Refining a nanobody against a putative pre-16S rRNA nuclease, one edit at a time

The target was a putative pre-16S rRNA nuclease from Eubacteriales, and the binder was a nanobody, a single antibody domain. Both chains are numbered sequentially from their first residue. Every structure and every change in binding described here was computed by a model, not observed in an experiment.

Target sequence: MKIMSVDYGDRRTGIALSDIRGILASPLTVIKESYQPKLAKEIVSLAVDNDVKTVVIGLPRNMDGSYGYRCDECKSLGEAISNINAELNICFEDERLTTVIAHNVLSENNVRGKKRKDTVDAVSAVMILQSYLDKNK

Starting binder sequence: EVQLVESGGGLVQPGGSLRLSCAASGGTSGESDWGWFRQAPGKEREFVAAIYPEFDLPAYADSVKGRFTISADNSKNTAYLQMNSLKPEDTAVYYCAKIVNPEPTDWGQGTLVTVSS

Predicted structure:
């Protein structure tokens, strides 16, 4: 079964999906939802539709290694997902703010509409998932 | 129907560079997602790099970040892998693949890269 990652954001949440062999992480979609219970339902629906057994939620960290203020919200999302579908395995992957910095340098050429912005937001989820896959070979 | 042909492999000393190319023929032209993978003797095939043109950002395995650069020219139906600062542990057969999200579906035959003194 496949593995899914979630880069949980205030207004946009990036979703990535693994291949069936767990080698490659690919961007799937961005969910635009601020209300966590509804977001959790959408994540579960995507997981079921794509034969996912494991959902990896990124835990943001500051550059100094301290936890970002969103870590409690990410854990709450994991609980919400598990409450909807207890058969999904919820894992957390530590991340360091790697994608935000590069976005400012490249955004002027790639911002051609909402489709492009949604695509860039999914890249953070890919980075989370690929790191998880590489560790768990 | 789609055929992928890797080229650019060979023998190189540690610290050297190689540029791999992957040319596709057949199938649909246009935007494609590409991946590079490698398999060392006695090991499982592992991810090296992927590029998703809609995102305008590549993805890399941790072991190659900062040393390898993936690129693609979808108008020529070709992907590239620039490999710098090569190490003996980079020795492997390198495969390219087209990705139909989320699956790598079409594979090349592989090109051998040997990094040795």
């Amino acid at each position: 079964m496949k593995i899914m990652s979630v880069d949980y954001g205030d207004r946009r949440t990036g979703i990535a999906l693994s291949d069936i062999r767990g080698i490659l992480a690919s961007p799937l979609t961005v969910i635009k939802e601020s209300y966590q219970p509804k977001l959790a339902k959408e994540i579960v629906s995507l997981a079921v539709d794509n034969d996912v057994k494991t959902v990896v939620i990124g835990l943001p960290r500051n550059m100094d290694g301290s936890y970002g203020y969103r870590c409690d919200e990410c854990k709450s999302l994991g609980e919400a997902i598990s409450n909807i579908n207890a058969e999904l395995n919820i894992c957390f992957e530590d991340e360091r703010l790697t994608t935000v910095i590069a976005h400012n340098v490249l955004s002027e050429n790639n911002v051609r509409g909402k489709k492009r912005k949604d695509t860039v937001d999914a890249v953070s989820a890919v980075m989370i998932l690929q790191s998880y896959l590489d560790k768990n070979k | 129907e789609v055929q992928l042909v890797e080229s650019g492999g060979g023998l190189v000393q540690p610290g050297g560079s190689l540029r791999l190319s992957c040319a596709a023929s057949g199938g649909t032209s246009g935007e494609s997602d590409w991946g590079w993978f490698r398999q060392a003797p006695g090991k499982e095939r592992e991810f090296v790099a992927a590029i998703y043109p809609e995102f305008d950002l590549p993805a890399y395995a941790d072991s190659v970040k900062g040393r390898f650069t993936i690129s693609a020219d979808n108008s020529k139906n070709t992907a590239y892998l620039q490999m710098n600062s090569l190490k003996p542990e980079d020795t492997a057969v390198y495969y390219c693949a087209k990705i139909v999200n989320p699956e790598p579906t079409d594979w090349g035959q592989g090109t051998l890269v040997t990094v040795s003194s």

In its modelled pose, the starting binder laid its second and third binding loops (CDR2 and CDR3) along a largely greasy target surface. CDR2 residues Tyr52, Phe55 and Leu57 met target Ser26, Pro27, Ala122 and Val123. From CDR3, binder Ile99 touched target Leu24, while Pro102, Glu103 and Pro104 gathered around target Asp19. Binder framework residues Phe37 and Phe47 added contacts with target Ile23, Leu24 and Gln130. Each step below made one edit to the working design, meaning the best design so far, and kept it only if the prediction improved.

Step 1. The edit p.Glu54Asn, in CDR2, underperformed the working design in silico and was dropped. Glu54 had no steady contact with the target, and with Asn54 the model could not settle on a placement for the binder, so contacts do not explain the result. Losing a negative charge near the target's basic Lys115 and Arg116 may have contributed.

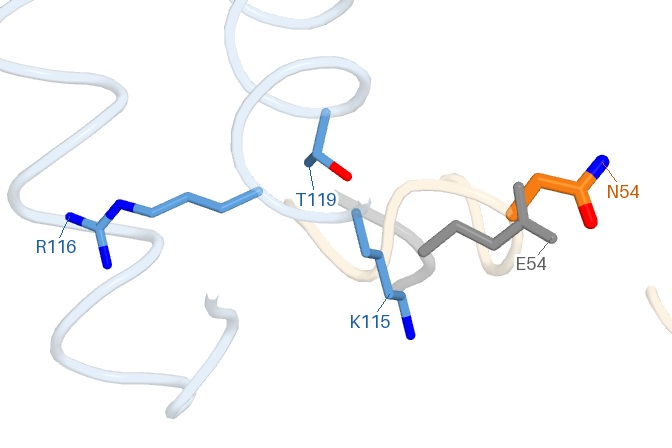
Close-up of p.Glu54Asn, with the old side chain in gray, the new one in orange and target residues Lys115, Arg116 and Thr119 in blue. Here and below, any dashes link polar atoms that lie close in one sampled model; a bond that most other predictions lack is treated as absent in the text.

Step 2. With p.Tyr52Phe in CDR2, predicted affinity was higher, and Phe52 joined the working design. Tyr52 had hydrogen-bonded to target Ser26 and to the backbone of Ala25 while lying against Ser26 and Pro27. Phe52 gave up both hydrogen bonds but kept the ring's contacts. This suggests that the aromatic surface mattered more here than the hydroxyl.

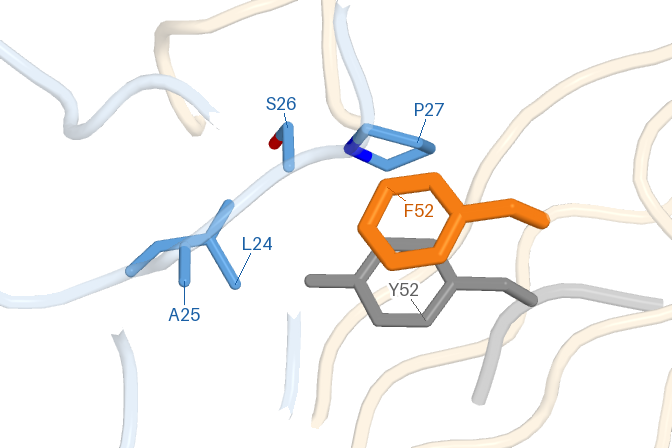
Close-up of p.Tyr52Phe beside target residues Leu24, Ala25, Ser26 and Pro27.

Step 3. The edit p.Glu103Tyr, in CDR3, was expected to make a much weaker binder, so Glu103 stayed. Glu103 hydrogen-bonded to the backbone of target Ile20 and touched Asp19 and Ile20, despite sitting near Asp19's like charge. No reliable pose emerged for Tyr103. A bulky, uncharged ring was probably a poor stand-in for the compact carboxylate.

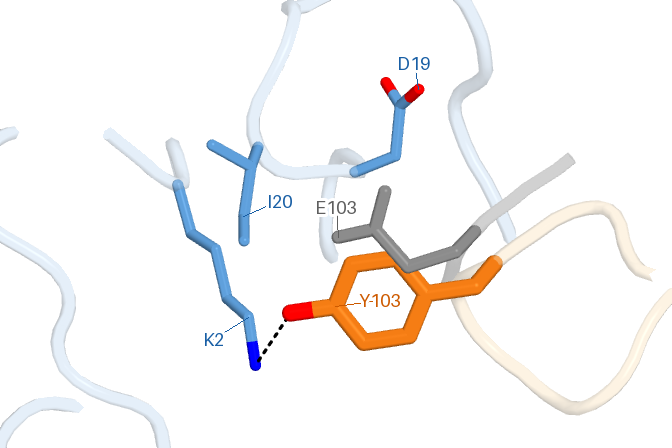
Close-up of p.Glu103Tyr beside target residues Lys2, Asp19 and Ile20.

Step 4. Next came p.Phe52Met, which was far inferior by the score and was not kept. Phe52 lay against target Ser26 and Pro27; the model found no dependable placement with Met52. Methionine is greasy but not aromatic, so a flat ring seems to have been important at this position.

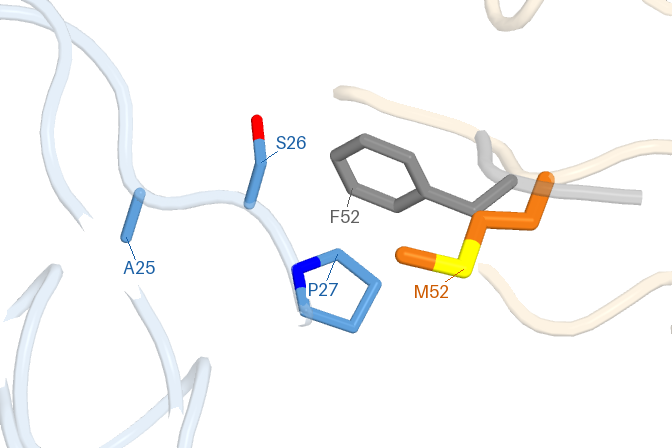
Close-up of p.Phe52Met, with the variant laid onto the earlier design's pose, beside target residues Ala25, Ser26 and Pro27.

Step 5. The edit p.Pro104Gly, in CDR3, was expected to reduce affinity greatly, and Pro104 remained. Pro104 had touched target Asp19 and Leu24. Glycine has no side chain to replace those contacts and makes the loop more flexible, either of which could account for the model's failure to find a trustworthy pose.

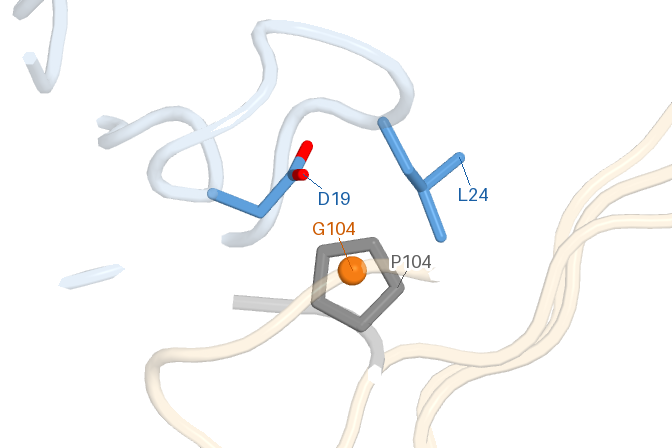
Close-up of p.Pro104Gly beside target residues Asp19 and Leu24.

Step 6. Glu103 was edited again, this time as p.Glu103Val, and predicted affinity was much lower; the working design did not change. Valine is compact but can make neither the hydrogen bond to target Ile20's backbone nor any charged interaction. That loss is a likely cause, although the variant's pose was too uncertain to show what replaced it.

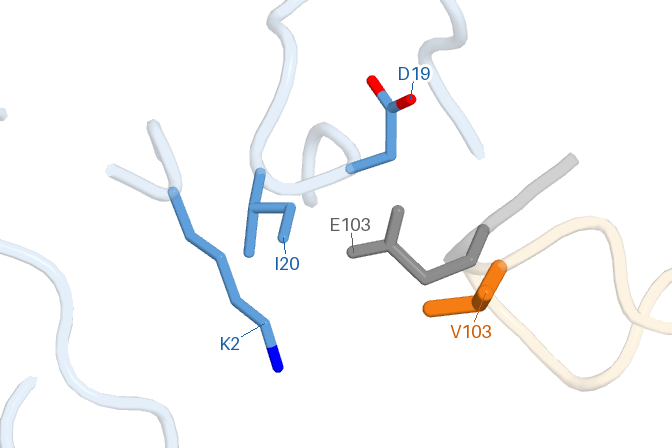
Close-up of p.Glu103Val beside target residues Lys2, Asp19 and Ile20.

Step 7. The edit p.Phe55Trp, in CDR2, outperformed its parent in silico, and Trp55 was carried forward. Phe55 had touched target Pro27 and Ala122. Trp55 kept both and added Thr29 and Val30, while neighbouring binder Asp56 gained a contact with target Val111. The larger aromatic surface probably covered more of this greasy patch.

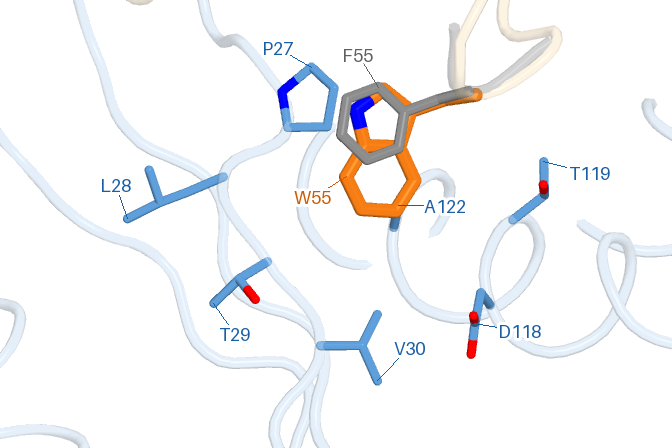
Close-up of p.Phe55Trp beside target residues Pro27, Leu28, Thr29, Val30, Asp118, Thr119 and Ala122.

Step 8. The edit p.Pro104Ile, in CDR3, was expected to enhance affinity and entered the working design. Pro104 had touched target Asp19, whereas Ile104 turned to Ile23 and Leu24, a better match for a greasy side chain. Elsewhere, binder Asp56 gained a salt bridge with target Lys115, while binder Pro102 lost contacts with Lys2 and Ser18. How much each change contributed cannot be separated.

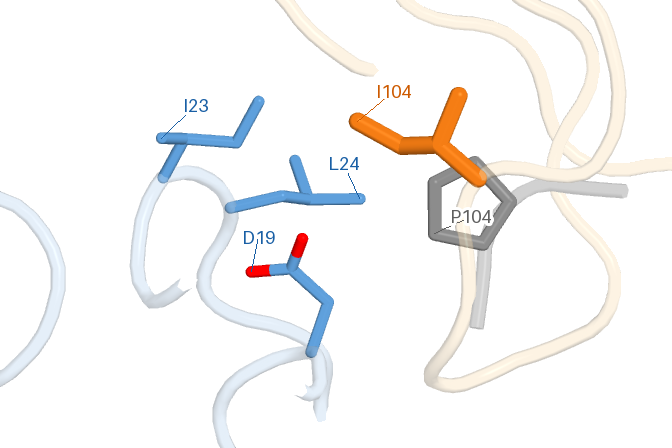
Close-up of p.Pro104Ile beside target residues Asp19, Ile23 and Leu24.

Step 9. The edit p.Leu57Met, in CDR2, was level with the working design by the score, so Leu57 was retained. Leu57 touched target Pro27, Ala122 and Val123. Met57 held on to Val123 and exchanged the others for Val105, Leu106 and Thr119. One flexible greasy side chain appears to have substituted adequately for another.

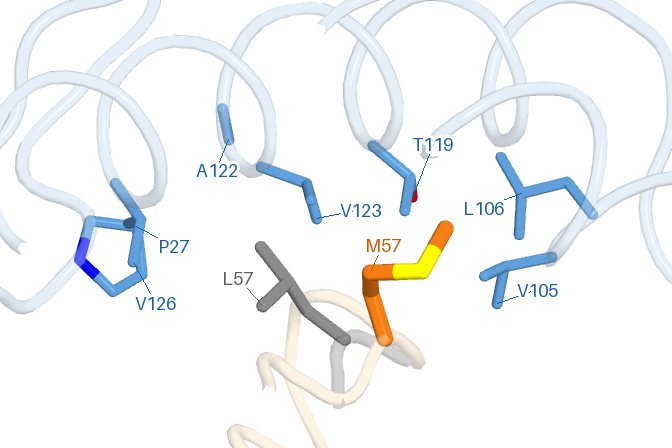
Close-up of p.Leu57Met beside target residues Pro27, Val105, Leu106, Thr119, Ala122, Val123 and Val126.

Step 10. The edit p.Phe52Ser was expected to give a far weaker binder and was rejected. Phe52 still rested on target Ser26 and Pro27, and the model reached no firm pose for Ser52. Serine is small and polar, so it could not supply the broad aromatic surface that was removed.

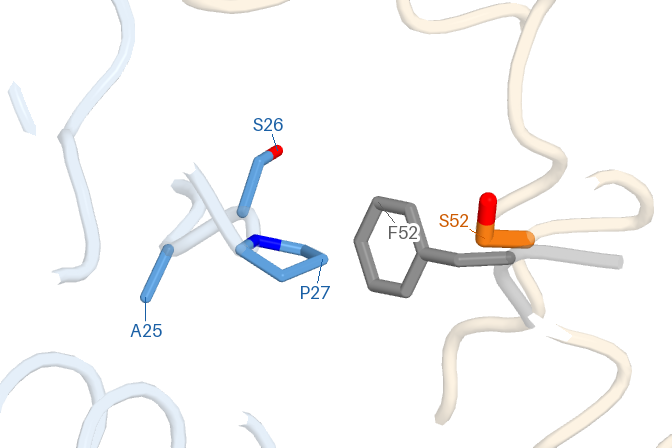
Close-up of p.Phe52Ser, with the variant laid onto the earlier design's pose, beside target residues Ala25, Ser26 and Pro27.

Step 11. The edit p.Pro58Thr, in CDR2, was superior by the score, and Thr58 was carried forward. Pro58 had touched target Val105 and Asn109. Thr58 instead formed a backbone-to-backbone hydrogen bond with target His103, and binder Asp56 gained one with Val105. Proline's ring limits backbone hydrogen bonding, so removing it probably helped this strand-like pairing.

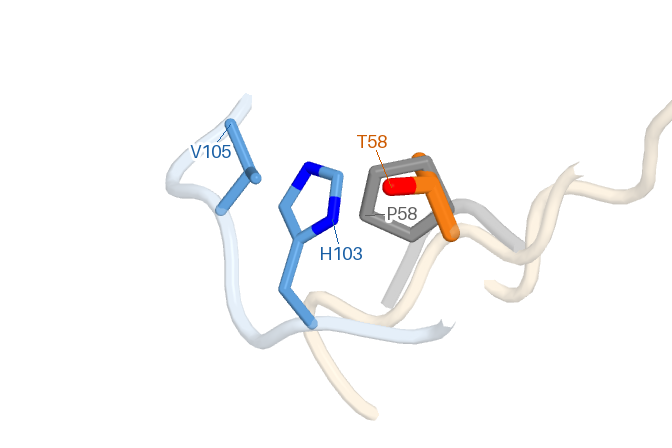
Close-up of p.Pro58Thr, with the old binder laid onto the new pose, beside target residues His103 and Val105.

Step 12. The edit p.Ile99Phe, in CDR3, underperformed badly in silico, and Ile99 stayed. Phe99 kept the contact with target Leu24 and added Asp19, but binder Phe37 and Phe47 both lost their contacts with Leu24, and Leu57 lost Ala122. The bulkier ring may have crowded its neighbours, outweighing a new hydrogen bond from binder Asp33 to target Ser26.

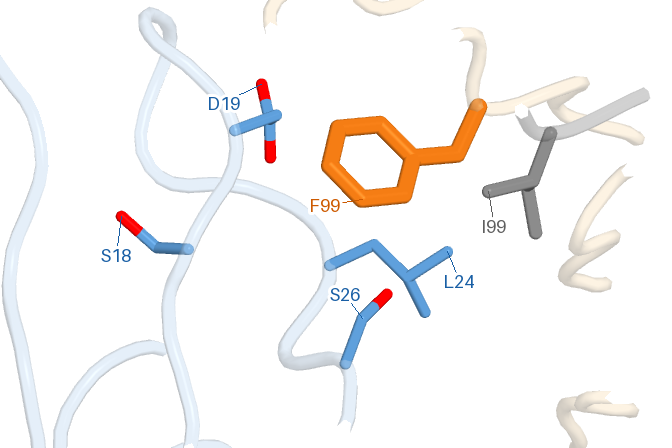
Close-up of p.Ile99Phe beside target residues Ser18, Asp19, Leu24 and Ser26.

Step 13. With p.Phe52Tyr, which restored the starting residue, predicted affinity was about the same, and Phe52 was kept. Tyr52 retained contact with target Ser26 and Pro27, reached Val126 and hydrogen-bonded to the backbone of Ala25. The extra hydroxyl again brought no clear predicted benefit, perhaps because its bond only repaid the cost of burying a polar group.

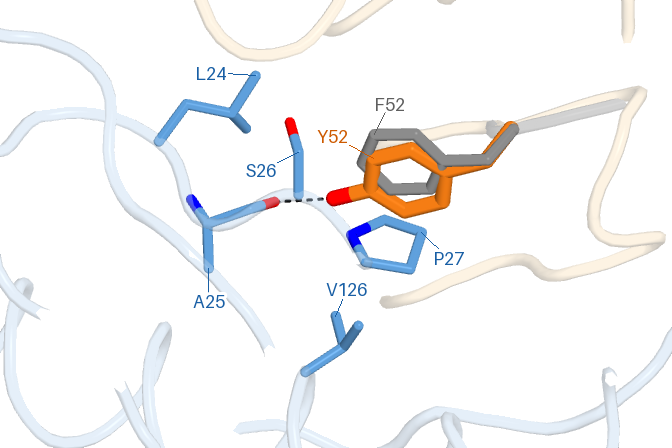
Close-up of p.Phe52Tyr beside target residues Leu24, Ala25, Ser26, Pro27 and Val126.

Step 14. The edit p.Ile99Trp was expected to reduce affinity greatly, so it was not adopted. Trp99 left target Leu24 for Ser18, Asp19 and Ser26. Binder Phe47 also lost Leu24, and binder Asn101 lost its hydrogen bond to the backbone of Pro27. The side chain was probably too large for the space Ile99 filled.

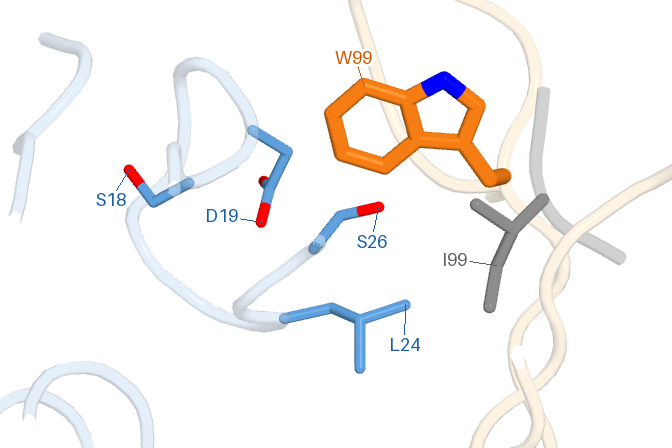
Close-up of p.Ile99Trp beside target residues Ser18, Asp19, Leu24 and Ser26.

Step 15. The edit p.Asp56Gly, in CDR2, neither gained nor lost predicted affinity to any clear degree, and Asp56 remained. Gly56 gave up the salt bridge with target Lys115 and a backbone hydrogen bond to Asn104, but kept the backbone pairing with Val105. Binder Trp55 picked up Lys115 and Asp118, which may have offset the loss.

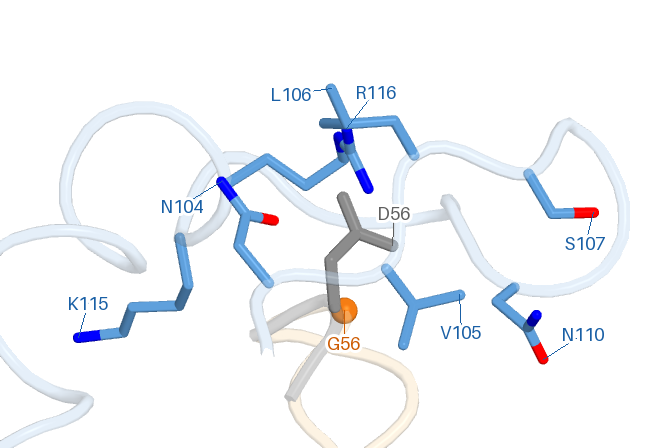
Close-up of p.Asp56Gly beside target residues Asn104, Val105, Leu106, Ser107, Asn110, Lys115 and Arg116.

Step 16. The edit p.Leu57Arg was far inferior by the score and was discarded. Leu57 sat against target Ala122, Val123 and Val126. Arg57 kept Val123 and hydrogen-bonded to Thr119, but the whole pose shifted and the backbone pairings of binder Asp56 and Thr58 disappeared. A charged side chain was likely a poor fit for this greasy surface.

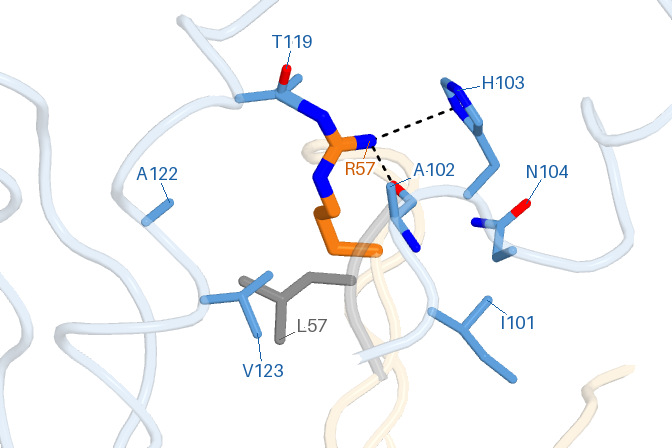
Close-up of p.Leu57Arg beside target residues Ile101, Ala102, His103, Asn104, Thr119, Ala122 and Val123.

Step 17. The edit p.Trp55Leu was expected to produce a much weaker binder, and Trp55 stayed. Trp55 touched seven target residues, from Pro27 to Val30 and across Arg116, Thr119 and Ala122; Leu55 kept only Pro27 and Thr119. The pose shifted as well. Leucine probably offers too little surface to span this area.

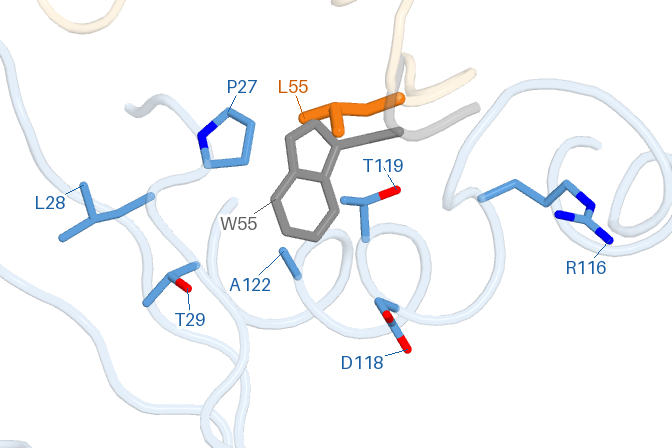
Close-up of p.Trp55Leu beside target residues Pro27, Leu28, Thr29, Arg116, Asp118, Thr119 and Ala122.

The best design therefore carried p.Tyr52Phe + p.Phe55Trp + p.Pro58Thr + p.Pro104Ile, and was predicted to bind far more strongly than the start.

Final binder sequence: EVQLVESGGGLVQPGGSLRLSCAASGGTSGESDWGWFRQAPGKEREFVAAIFPEWDLTAYADSVKGRFTISADNSKNTAYLQMNSLKPEDTAVYYCAKIVNPEITDWGQGTLVTVSS

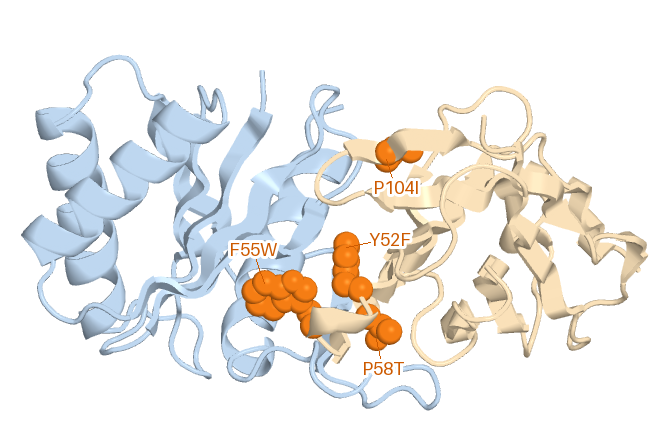
The whole final complex, with the target in pale blue, the binder in pale orange and the side chains that differ from the start as orange spheres.

For this target, the predictions favored a binder that covers the greasy surface with well-sized side chains. Binder position 52 needed an aromatic ring against target Ser26 and Pro27; phenylalanine and tyrosine both served, while methionine and serine did not. Position 55 favored tryptophan, with its broad reach around Pro27 and Ala122. Position 57 accepted leucine or methionine but not arginine. At position 99, compact isoleucine suited the space by Leu24 better than phenylalanine or tryptophan. Position 104 favored isoleucine facing Ile23 and Leu24, with glycine to be avoided.

Polar contacts mattered more selectively. Glutamate at position 103 was best kept, since neither tyrosine nor valine replaced it. Glutamate at 54 was preferred to asparagine, for reasons the contacts leave unclear. Threonine at 58 was favored over proline, probably because it supports backbone pairing with His103. The salt bridge from Asp56 to Lys115 looked dispensable, since glycine scored about the same. Overall, the predictions advise against shrinking the aromatic residues in CDR2, enlarging position 99, or placing a charge at position 57.